The target is a DUF721 domain-containing protein from Candidatus Curtissbacteria. Its binding site is a mostly helical surface with a strand along one edge, and the binder is an antibody Fv.

Target sequence: MFTRIGSILKTTPGGRRNSGSFLALQVRQAAKGILDKILNDYPEDFAKKVKVKTFKGGVLTVVAPQLMSAELHMRSSGLKKDINKVLGNKLVNGIRFKSS

Starting design: VH: EVQLVQSGAELKKPGESLKISCKASGYTFTDYVMVWVRQMPGEGLEWMGSIYPGESTIRYSLSFEGRVTFSVDKSTTTAYLQWSSLKVSDSAIYYCARGENPLSDDPENEPWGQGTLVTVSS VL: DIVMTQSPSSLSASVGDRVTITCRASQSVGSSLNWYQQKPGKAPKVLIYAADDLASGIPSRFSGSGSGSHFTLTISSLQPEDFATYYCQELGSGSPYTFGQGTKVEIK

Predicted structure:
């Protein structure tokens, strides 16, 4: 089954013009998918506190408990790469971690 | 410029305590994780753990938990690695290294300290 | 814990040779794998972040590839200054961020 998101990412009409709110949703969904795979290795009470909040100006904002935030900090390059692979473009340039 | 400058070599006896330092400069100390790495003579690298000064968060490798203590002094931007009772098997070079910047668009060449040689012998 | 198996443990090569070093992880680490160079008597230096992102100031003859559990470091044309030991490091979830045991590269 061909997905609407995959089509939009590959064949956006009129060049590179995407709605800011639509692009941010695509990025946050991709980030949530990658984070969920990582979070399977952590206690559920920490995992459920991790939220993908916003994507603006190439920066993804993630809210997490202090211990989880420090862990994600250490692997931020790999995390960004995995998210961008799902998106098919280098859209996430930075991640801001905030404590929950 | 970003620098990590470690304290000098140590010659100790088994059972003695030791605290070695890693002085950071040229960046906002609380924005980055600091990592400790051990290298035993003629051997590879071992991740000992990390400390995040901004959140006061510490993670130890299981091999080092209970054997060492990490701490920081934010006012002097210095990280510390400490043993309460050294063993001969603690003889190694100990490195500090700065973790990557999650906000950076480009991969940086994150600095390492020059290493501190610790020799523990009877 | 994730077991990292790095191969070969040592090699000898001539200036200009293509050198390939591999790292295998016992569990998937996604793209979360770094490569380091260490020259004798010196601290390690990061070469590559996230499987294939060349660190600032590192010559373009160094490249990385792979994802999941199989990774390679390639030196496309070995230079005399590339005599060193190379390490991979996994930064997988719930892992102690294990280094490979190292590959010593000697120039003939």
């Amino acid at each position: 089954m061909f997905t609407r998101i995959g089509s939009i990412l590959k064949t956006t009409p009129g060049g590179r013009r995407n709605s800011g709110s639509f692009l941010a949703l695509q990025v946050r969904q991709a980030a949530k998918g990658i984070l969920d795979k990582i979070l399977n290795d952590y206690p559920e009470d920490f995992a459920k506190k991790v939220k993908v909040k916003t994507f603006k100006g190439g920066v993804l904002t993630v809210v997490a408990p202090q211990l989880m935030s420090a862990e994600l900090h250490m692997r931020s390059s790999g995390l960004k790469k995995d998210i961008n692979k799902v998106l098919g473009n280098k859209l996430v340039n930075g991640i801001r971690f905030k404590s929950s | 410029e970003v620098q990590l400058v470690q304290s000098g070599a140590e010659l100790k006896k088994p059972g003695e305590s030791l605290k070695i330092s890693c002085k950071a400069s040229g960046y906002t100390f609380t924005d980055y994780v600091m990592v400790w790495v051990r290298q035993m003579p003629g051997e590879g690298l071992e991740w000992m753990g990390s400390i995040y000064p901004g959140e006061s968060t510490i993670r130890y490798s299981l091999s080092f938990e209970g054997r060492v203590t990490f701490s920081v002094d934010k006012s002097t931007t210095t990280a510390y690695l400490q043993w309460s009772s050294l063993k001969v098997s603690d003889s190694a070079i100990y490195y500090c290294a700065r973790g990557e910047n999650p906000l950076s668009d480009d991969p940086e060449n994150e600095p390492w300290g020059q290493g501190t040689l610790v020799t523990v012998s009877s | 814990d994730i077991v990292m198996t790095q191969s070969p443990s040592s090699l000898s090569a001539s200036v200009g040779d293509r050198v390939t070093i591999t790292c295998r992880a016992s569990q998937s680490v996604g793209s979360s794998l770094n490569w380091y160079q260490q020259k004798p008597g010196k601290a390690p230096k990061v070469l590559i972040y996230a499987a294939d992102d060349l660190a600032s100031g590192i010559p373009s003859r160094f490249s990385g590839s792979g994802s999941g559990s199989h990774f390679t470091l390639t030196i496309s044309s070995l230079q005399p200054e590339d005599f060193a030991t190379y390490y991979c490091q996994e930064l997988g979830s719930g892992s102690p961020y294990t280094f490979g045991q190292g590959t010593k590269v000697e120039i003939k």

Every structure and binding effect described here comes from computation, and none has been measured. Binder residues carry H: for the heavy chain or L: for the light chain, while target residues have no prefix. Numbering is sequential along each chain.

At the start, heavy-chain loops CDR-H1 and CDR-H2 cover the target from Q66 to M74, and CDR-H3 reaches the strand at I95 to F97. The light chain meets K81, D82 and K85, with CDR-L3 stretching from M74 toward I38 and Y42. Each mutant is made from the running best and compared with it.

## Mutant 1

What happens with P to V at position H:102 and L to F at position L:91?

Result: The pair is predicted to weaken binding greatly. H:P102 had rested against H73, S76 and F97, its backbone hydrogen-bonding to K80 and I95, while L:L91 lay against M74. The mutant cannot be placed reliably, so no new contacts explain the loss.

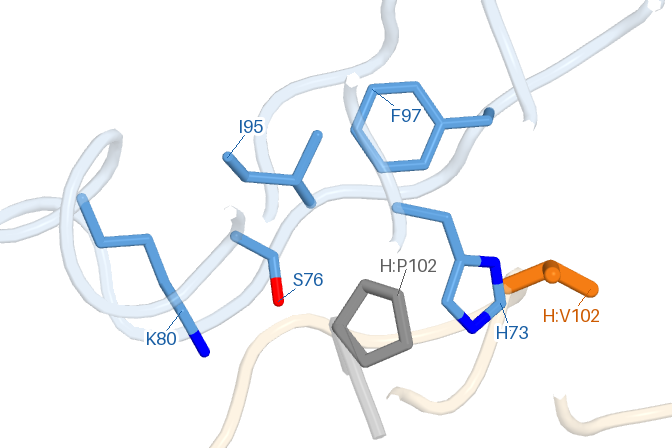
P to V at position H:102 is overlaid on the earlier pose near H73, I95 and F97, with the old side chain gray, the new one orange and target residues blue. In every panel, a dashed line is a polar contact in that particular model; the description keeps to bonds found in a majority of the models.

## Mutant 2

How about A to Y at position L:50 with S to D at position L:93?

Result: Predicted binding is far weaker, and no dependable pose emerges. L:A50 had sat against S77 and K81, and L:S93 had hydrogen-bonded to D41. Tyrosine may crowd the helix, or aspartate may repel D41.

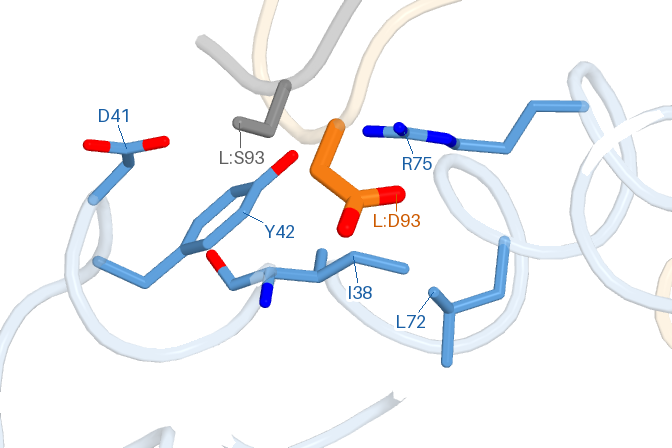
S to D at position L:93 is overlaid on the earlier pose near I38, D41 and Y42.

## Mutant 3

What follows from E to Y at position H:55 and T to V at position H:57?

Result: These mutations are predicted to strengthen binding, and both enter the running best. H:E55 had hydrogen-bonded to Q66 and S99; the tyrosine lies against Q66 and S69 and bonds to the backbone of F97. H:V57 keeps threonine's contacts with L67 and A70 and adds Q66. More nonpolar surface plausibly suits this end of the helix, though the credit cannot be divided.

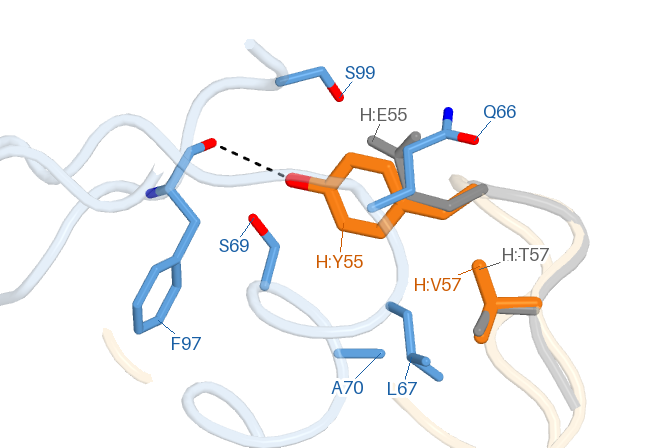
E to Y at position H:55 and T to V at position H:57 appear with Q66, L67, S69, A70 and F97.

## Mutant 4

What does S to E at position L:93 do?

Result: Predicted binding stays about the same, so serine remains. Glutamate trades hydrogen bonds to D41 and the I38 backbone for a salt bridge with R75 and contact with Y42. The gains and losses appear to cancel.

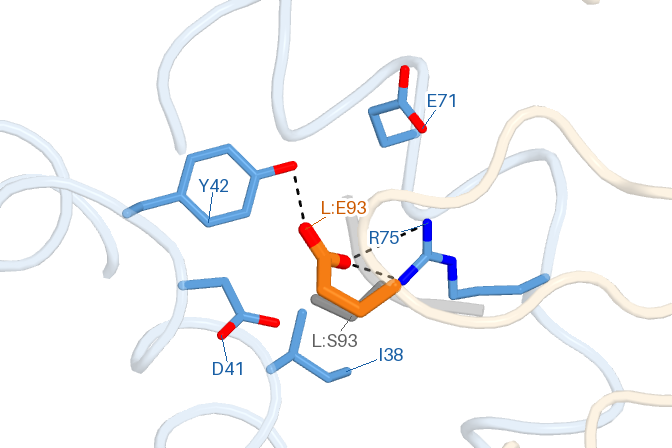
S to E at position L:93 is shown among I38, D41, Y42 and R75.

## Mutant 5

How does the design respond to V to P at position H:57 and N to S at position H:101?

Result: Binding is predicted to weaken sharply. Proline keeps only L67 of valine's partners, and H:101 merely grazes the target in either form. Elsewhere, H:E100 loses its bond to S76 and L:S93 lets go of I38. Proline's constrained backbone may suit this part of CDR-H2 poorly.

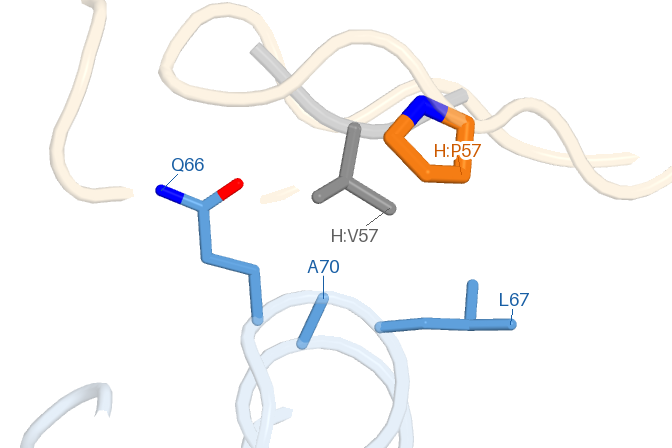
V to P at position H:57 is shown beside Q66, L67 and A70.

## Mutant 6

What would you expect from Y to D at position H:55?

Result: This mutation alone is predicted to weaken binding greatly. Aspartate still touches Q66 but reaches neither S69 nor the F97 backbone, and L:G94 loses its bond to Y42. The position seems to benefit from tyrosine's length and broad ring.

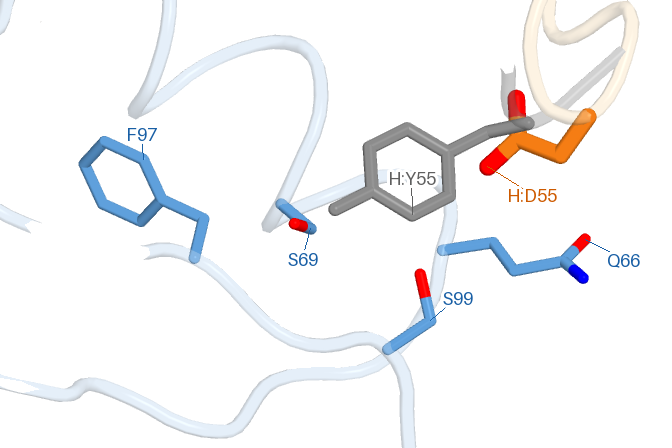
Y to D at position H:55 appears with Q66, S69 and F97.

## Mutant 7

And Y to E at position H:55, together with G to S at position L:92?

Result: The combination is predicted to weaken binding. Glutamate recovers its bonds to Q66 and S99 but gives up tyrosine's packing and its bond to F97. L:92 only brushes R75 before and after, although its neighbors lose contacts with I38 and Y42. This fits a preference for tyrosine, without ruling out a cost from serine.

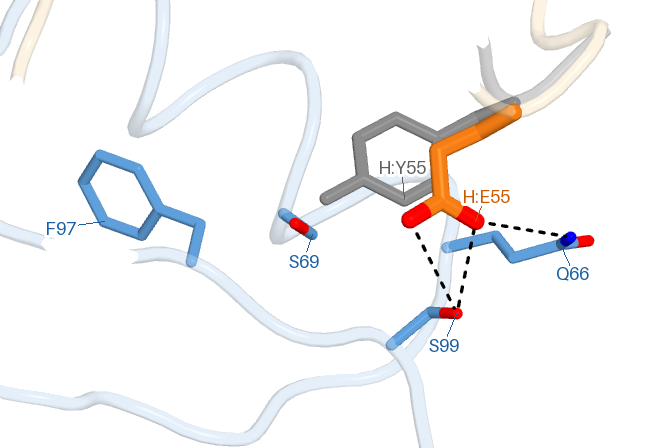
Y to E at position H:55 appears with Q66, S69, F97 and S99.

## Mutant 8

What comes of P to F at position H:102 and D to T at position H:105?

Result: Much weaker binding is predicted. Phenylalanine contacts only H73, losing proline's packing with I95 and F97 and its backbone bonds. H:105 exchanges K90 and N93 for K80, while H:L103 loses I95 and H:S104 loses K80. Proline may shape CDR-H3 to fit the strand, but threonine could also disturb the loop.

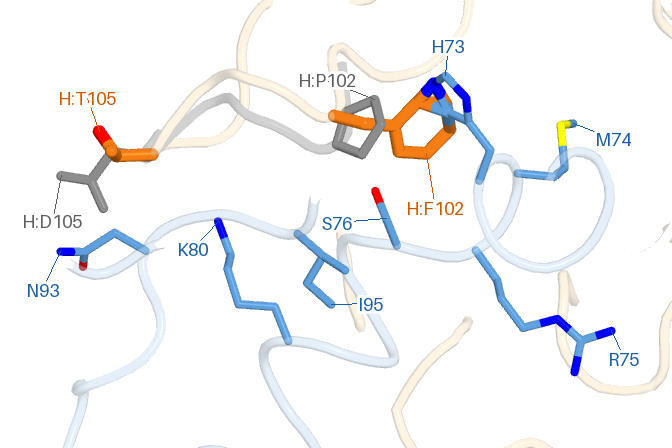
P to F at position H:102 and D to T at position H:105 are shown near H73, K80, N93 and I95.

## Mutant 9

What is the effect of V to P at position H:33?

Result: Proline is predicted to strengthen binding and joins the running best. It touches H73 and M74 just as valine did, so the differences lie elsewhere. H:Y52 gains contact with M74 and a bond to the A70 backbone, and H:Y55 bonds to H73, although H:V57 loses L67 and L:S93 loses a bond to I38. The compact ring may help the nearby tyrosines settle against the helix.

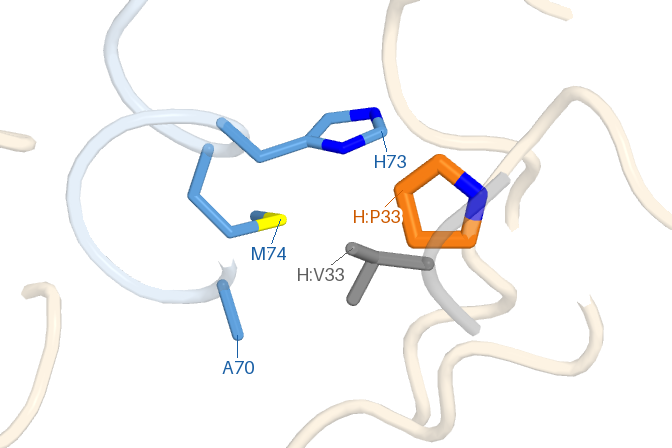
V to P at position H:33 is shown with A70, H73 and M74.

## Mutant 10

Where do A to L at position L:50 and L to Y at position L:91 lead?

Result: They are predicted to weaken binding severely. Both enlarge side chains that already met the target, L:50 at S77 and K81 and L:91 at M74 and R75. Crowding is plausible, but there is no trustworthy pose to check.

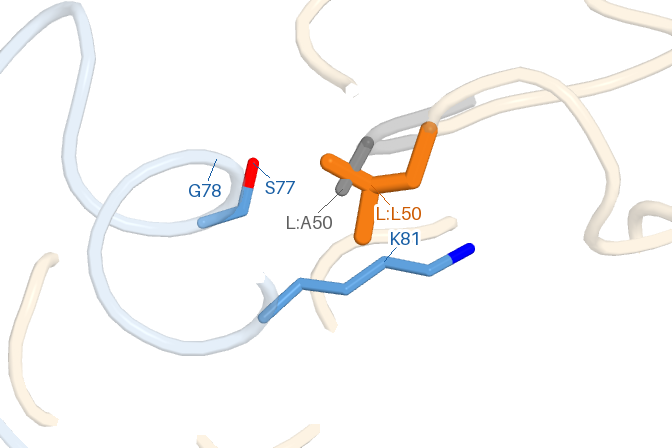
A to L at position L:50 appears beside S77, G78 and K81.

## Mutant 11

What about A to V at position L:50 and L to V at position L:91?

Result: Predicted binding again weakens greatly, and the binder shifts on the target. L:V50 retains S77 and K81, even adding a backbone bond to K81, but the shorter L:V91 hardly reaches M74 and R75. Links from other residues to H73, R75 and K90 also disappear. Added bulk at one position, lost reach at the other, or both could be responsible.

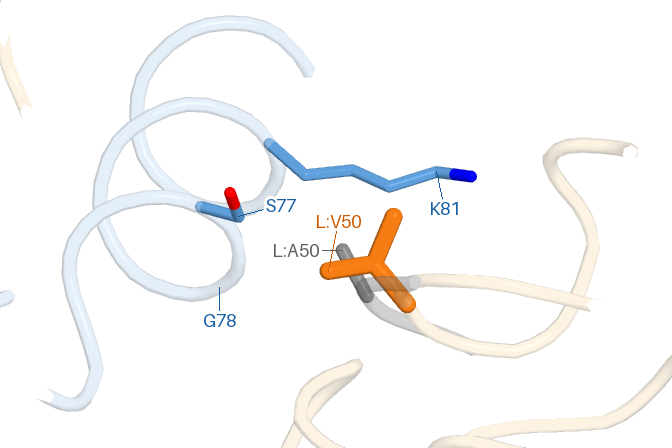
A to V at position L:50 appears beside S77, G78 and K81.

## Mutant 12

How do Y to G at position H:52 and L to H at position L:91 fare?

Result: Binding is predicted to weaken. Glycine removes the ring that covered A70, H73 and M74. Histidine keeps R75 but replaces leucine's packing against M74 with a bond to its backbone, and H:V35 also loses M74. New contacts from H:S50, H:S56 and H:E100 apparently do not make up the difference.

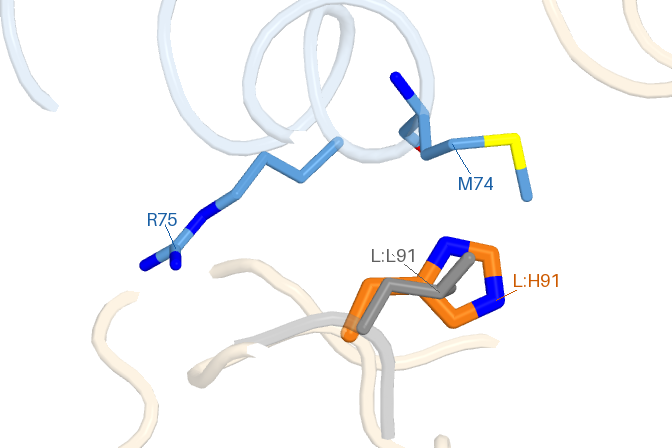
L to H at position L:91 is shown with M74 and R75.

## Mutant 13

What does N to D at position H:101 bring?

Result: Predicted binding is essentially unchanged, and asparagine stays. Asparagine only skims H73 and aspartate only skims K80, so the charge finds no firm partner. Other contacts come and go, including the loss of the bond from H:Y55 to H73, which suggests that this bond is not decisive alone.

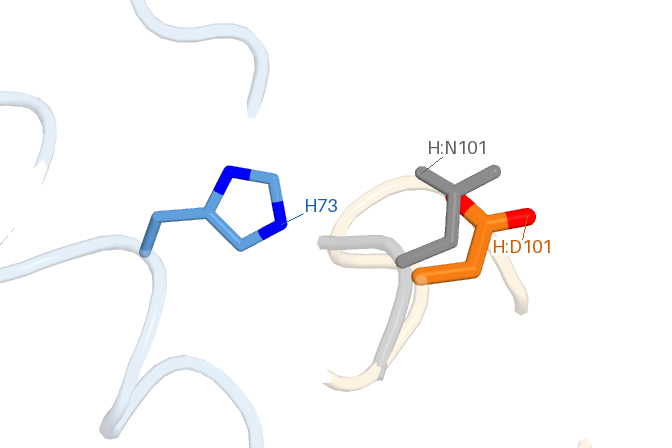
N to D at position H:101 is shown near H73.

## Mutant 14

What happens with S to E at position L:31 and L to K at position L:91?

Result: The pair is predicted to weaken binding greatly. Serine's side chain had hydrogen-bonded to D82 and K85; glutamate forms a salt bridge with K85 but brings its negative charge close to D82. Lysine bonds to the M74 backbone but loses leucine's packing there. Charge repulsion and lost nonpolar contact are both plausible costs.

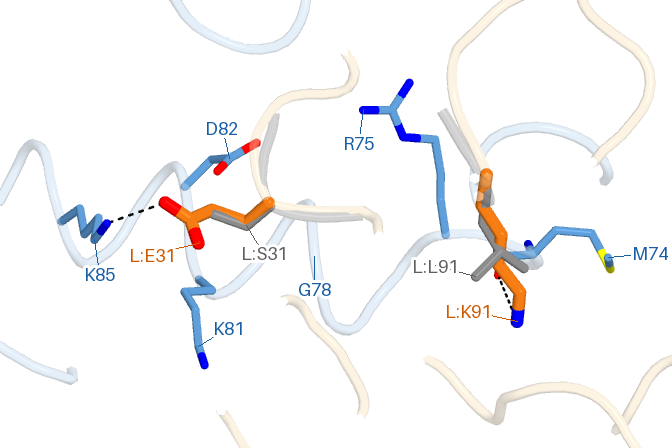
S to E at position L:31 and L to K at position L:91 appear with M74, R75, D82 and K85.

## Mutant 15

What would you expect from P to T at position H:33 and V to T at position H:57?

Result: Weaker binding is predicted. H:T33 keeps M74 but loses H73, and the tyrosine contacts that arrived with proline vanish. H:T57 touches L67 and A70 instead of Q66. This is consistent with proline supporting its neighbors, though either mutation may contribute.

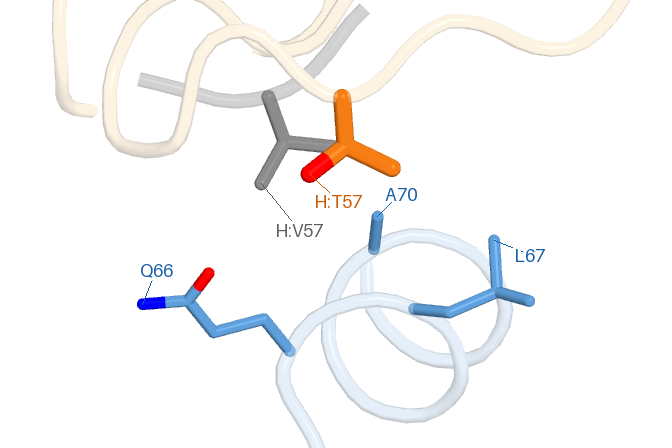
V to T at position H:57 is shown beside Q66, L67 and A70.

## Mutant 16

How does the design respond to G to R at position L:30 and G to P at position L:94?

Result: Together they are predicted to strengthen binding, and both pass into the running best. The glycines had scarcely met the target. Arginine now lies along K37, I38 and D82 and bonds to the K37 backbone, while proline rests on D41 and Y42. L:S93 and L:S95 gain bonds to R75 and E71 respectively, although L:S32 loses R75. Covering unused surface and stiffening the loops may both help, but neither mutation is tested alone.

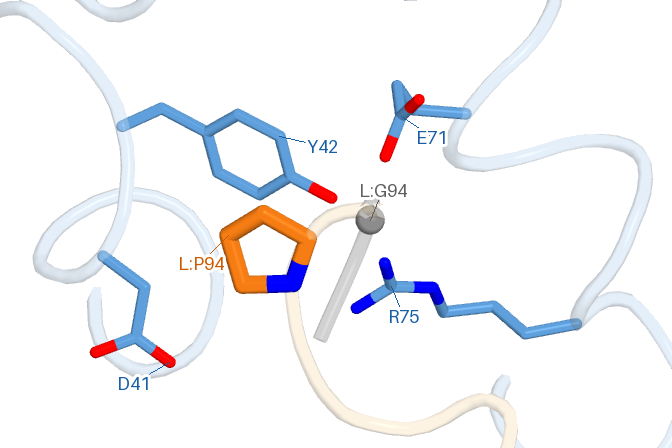
G to P at position L:94 is shown with D41, Y42, E71 and R75.

## Mutant 17

What follows from A to E at position L:50 and Y to N at position L:97?

Result: A large weakening of binding is predicted, with no reliable pose. L:Y97 had bonded to E71 and touched M74, a span asparagine may be too short to cover. Glutamate might pair with K81, but it may not fit where alanine sat.

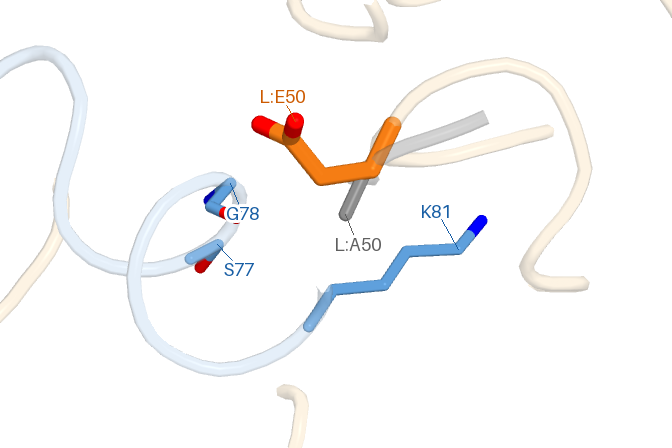
A to E at position L:50 appears beside S77, G78 and K81.

## The resulting design

The overall best is mutant 16, predicted to bind far more strongly than the start, with a confidently modelled interface. It carries V to P at position H:33, E to Y at position H:55, T to V at position H:57, G to R at position L:30 and G to P at position L:94.

Final design: VH: EVQLVQSGAELKKPGESLKISCKASGYTFTDYPMVWVRQMPGEGLEWMGSIYPGYSVIRYSLSFEGRVTFSVDKSTTTAYLQWSSLKVSDSAIYYCARGENPLSDDPENEPWGQGTLVTVSS VL: DIVMTQSPSSLSASVGDRVTITCRASQSVRSSLNWYQQKPGKAPKVLIYAADDLASGIPSRFSGSGSGSHFTLTISSLQPEDFATYYCQELGSPSPYTFGQGTKVEIK

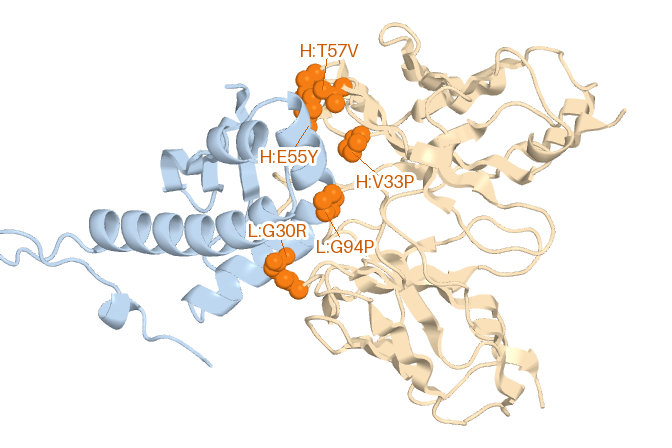
The whole final complex shows the target in pale blue, the binder in pale orange and the side chains that differ from the start as orange spheres.

## What does this target want?

The predictions favor close nonpolar packing around H73 and M74, supplied by H:P33, H:V35, H:Y52, L:L91 and L:Y97. Single mutations give the clearest support to proline at H:33 and, beside Q66, to tyrosine at H:55. H:P102 and H:L103 hold the strand around I95. At the edges, valine at H:57, a long arginine at L:30 and a rigid proline at L:94 are favored, each on evidence from paired mutations.

Polar contacts surround this core in the model: H:R59 pairs with E71, L:D52 and L:D53 with K81, and H:D105 and H:D106 with K90. H:E100 bonds to S76 and S77, and the small, neutral L:S31 bridges the oppositely charged D82 and K85.

The predictions argue against an acidic residue at H:55. Less certainly, because the mutations came in pairs, they disfavor enlarging L:A50, replacing L:L91 or H:P102, removing the rings at H:52 or L:97, and placing proline at H:57 or glutamate at L:31. A new salt bridge or hydrogen bond has to be weighed against the contacts it displaces.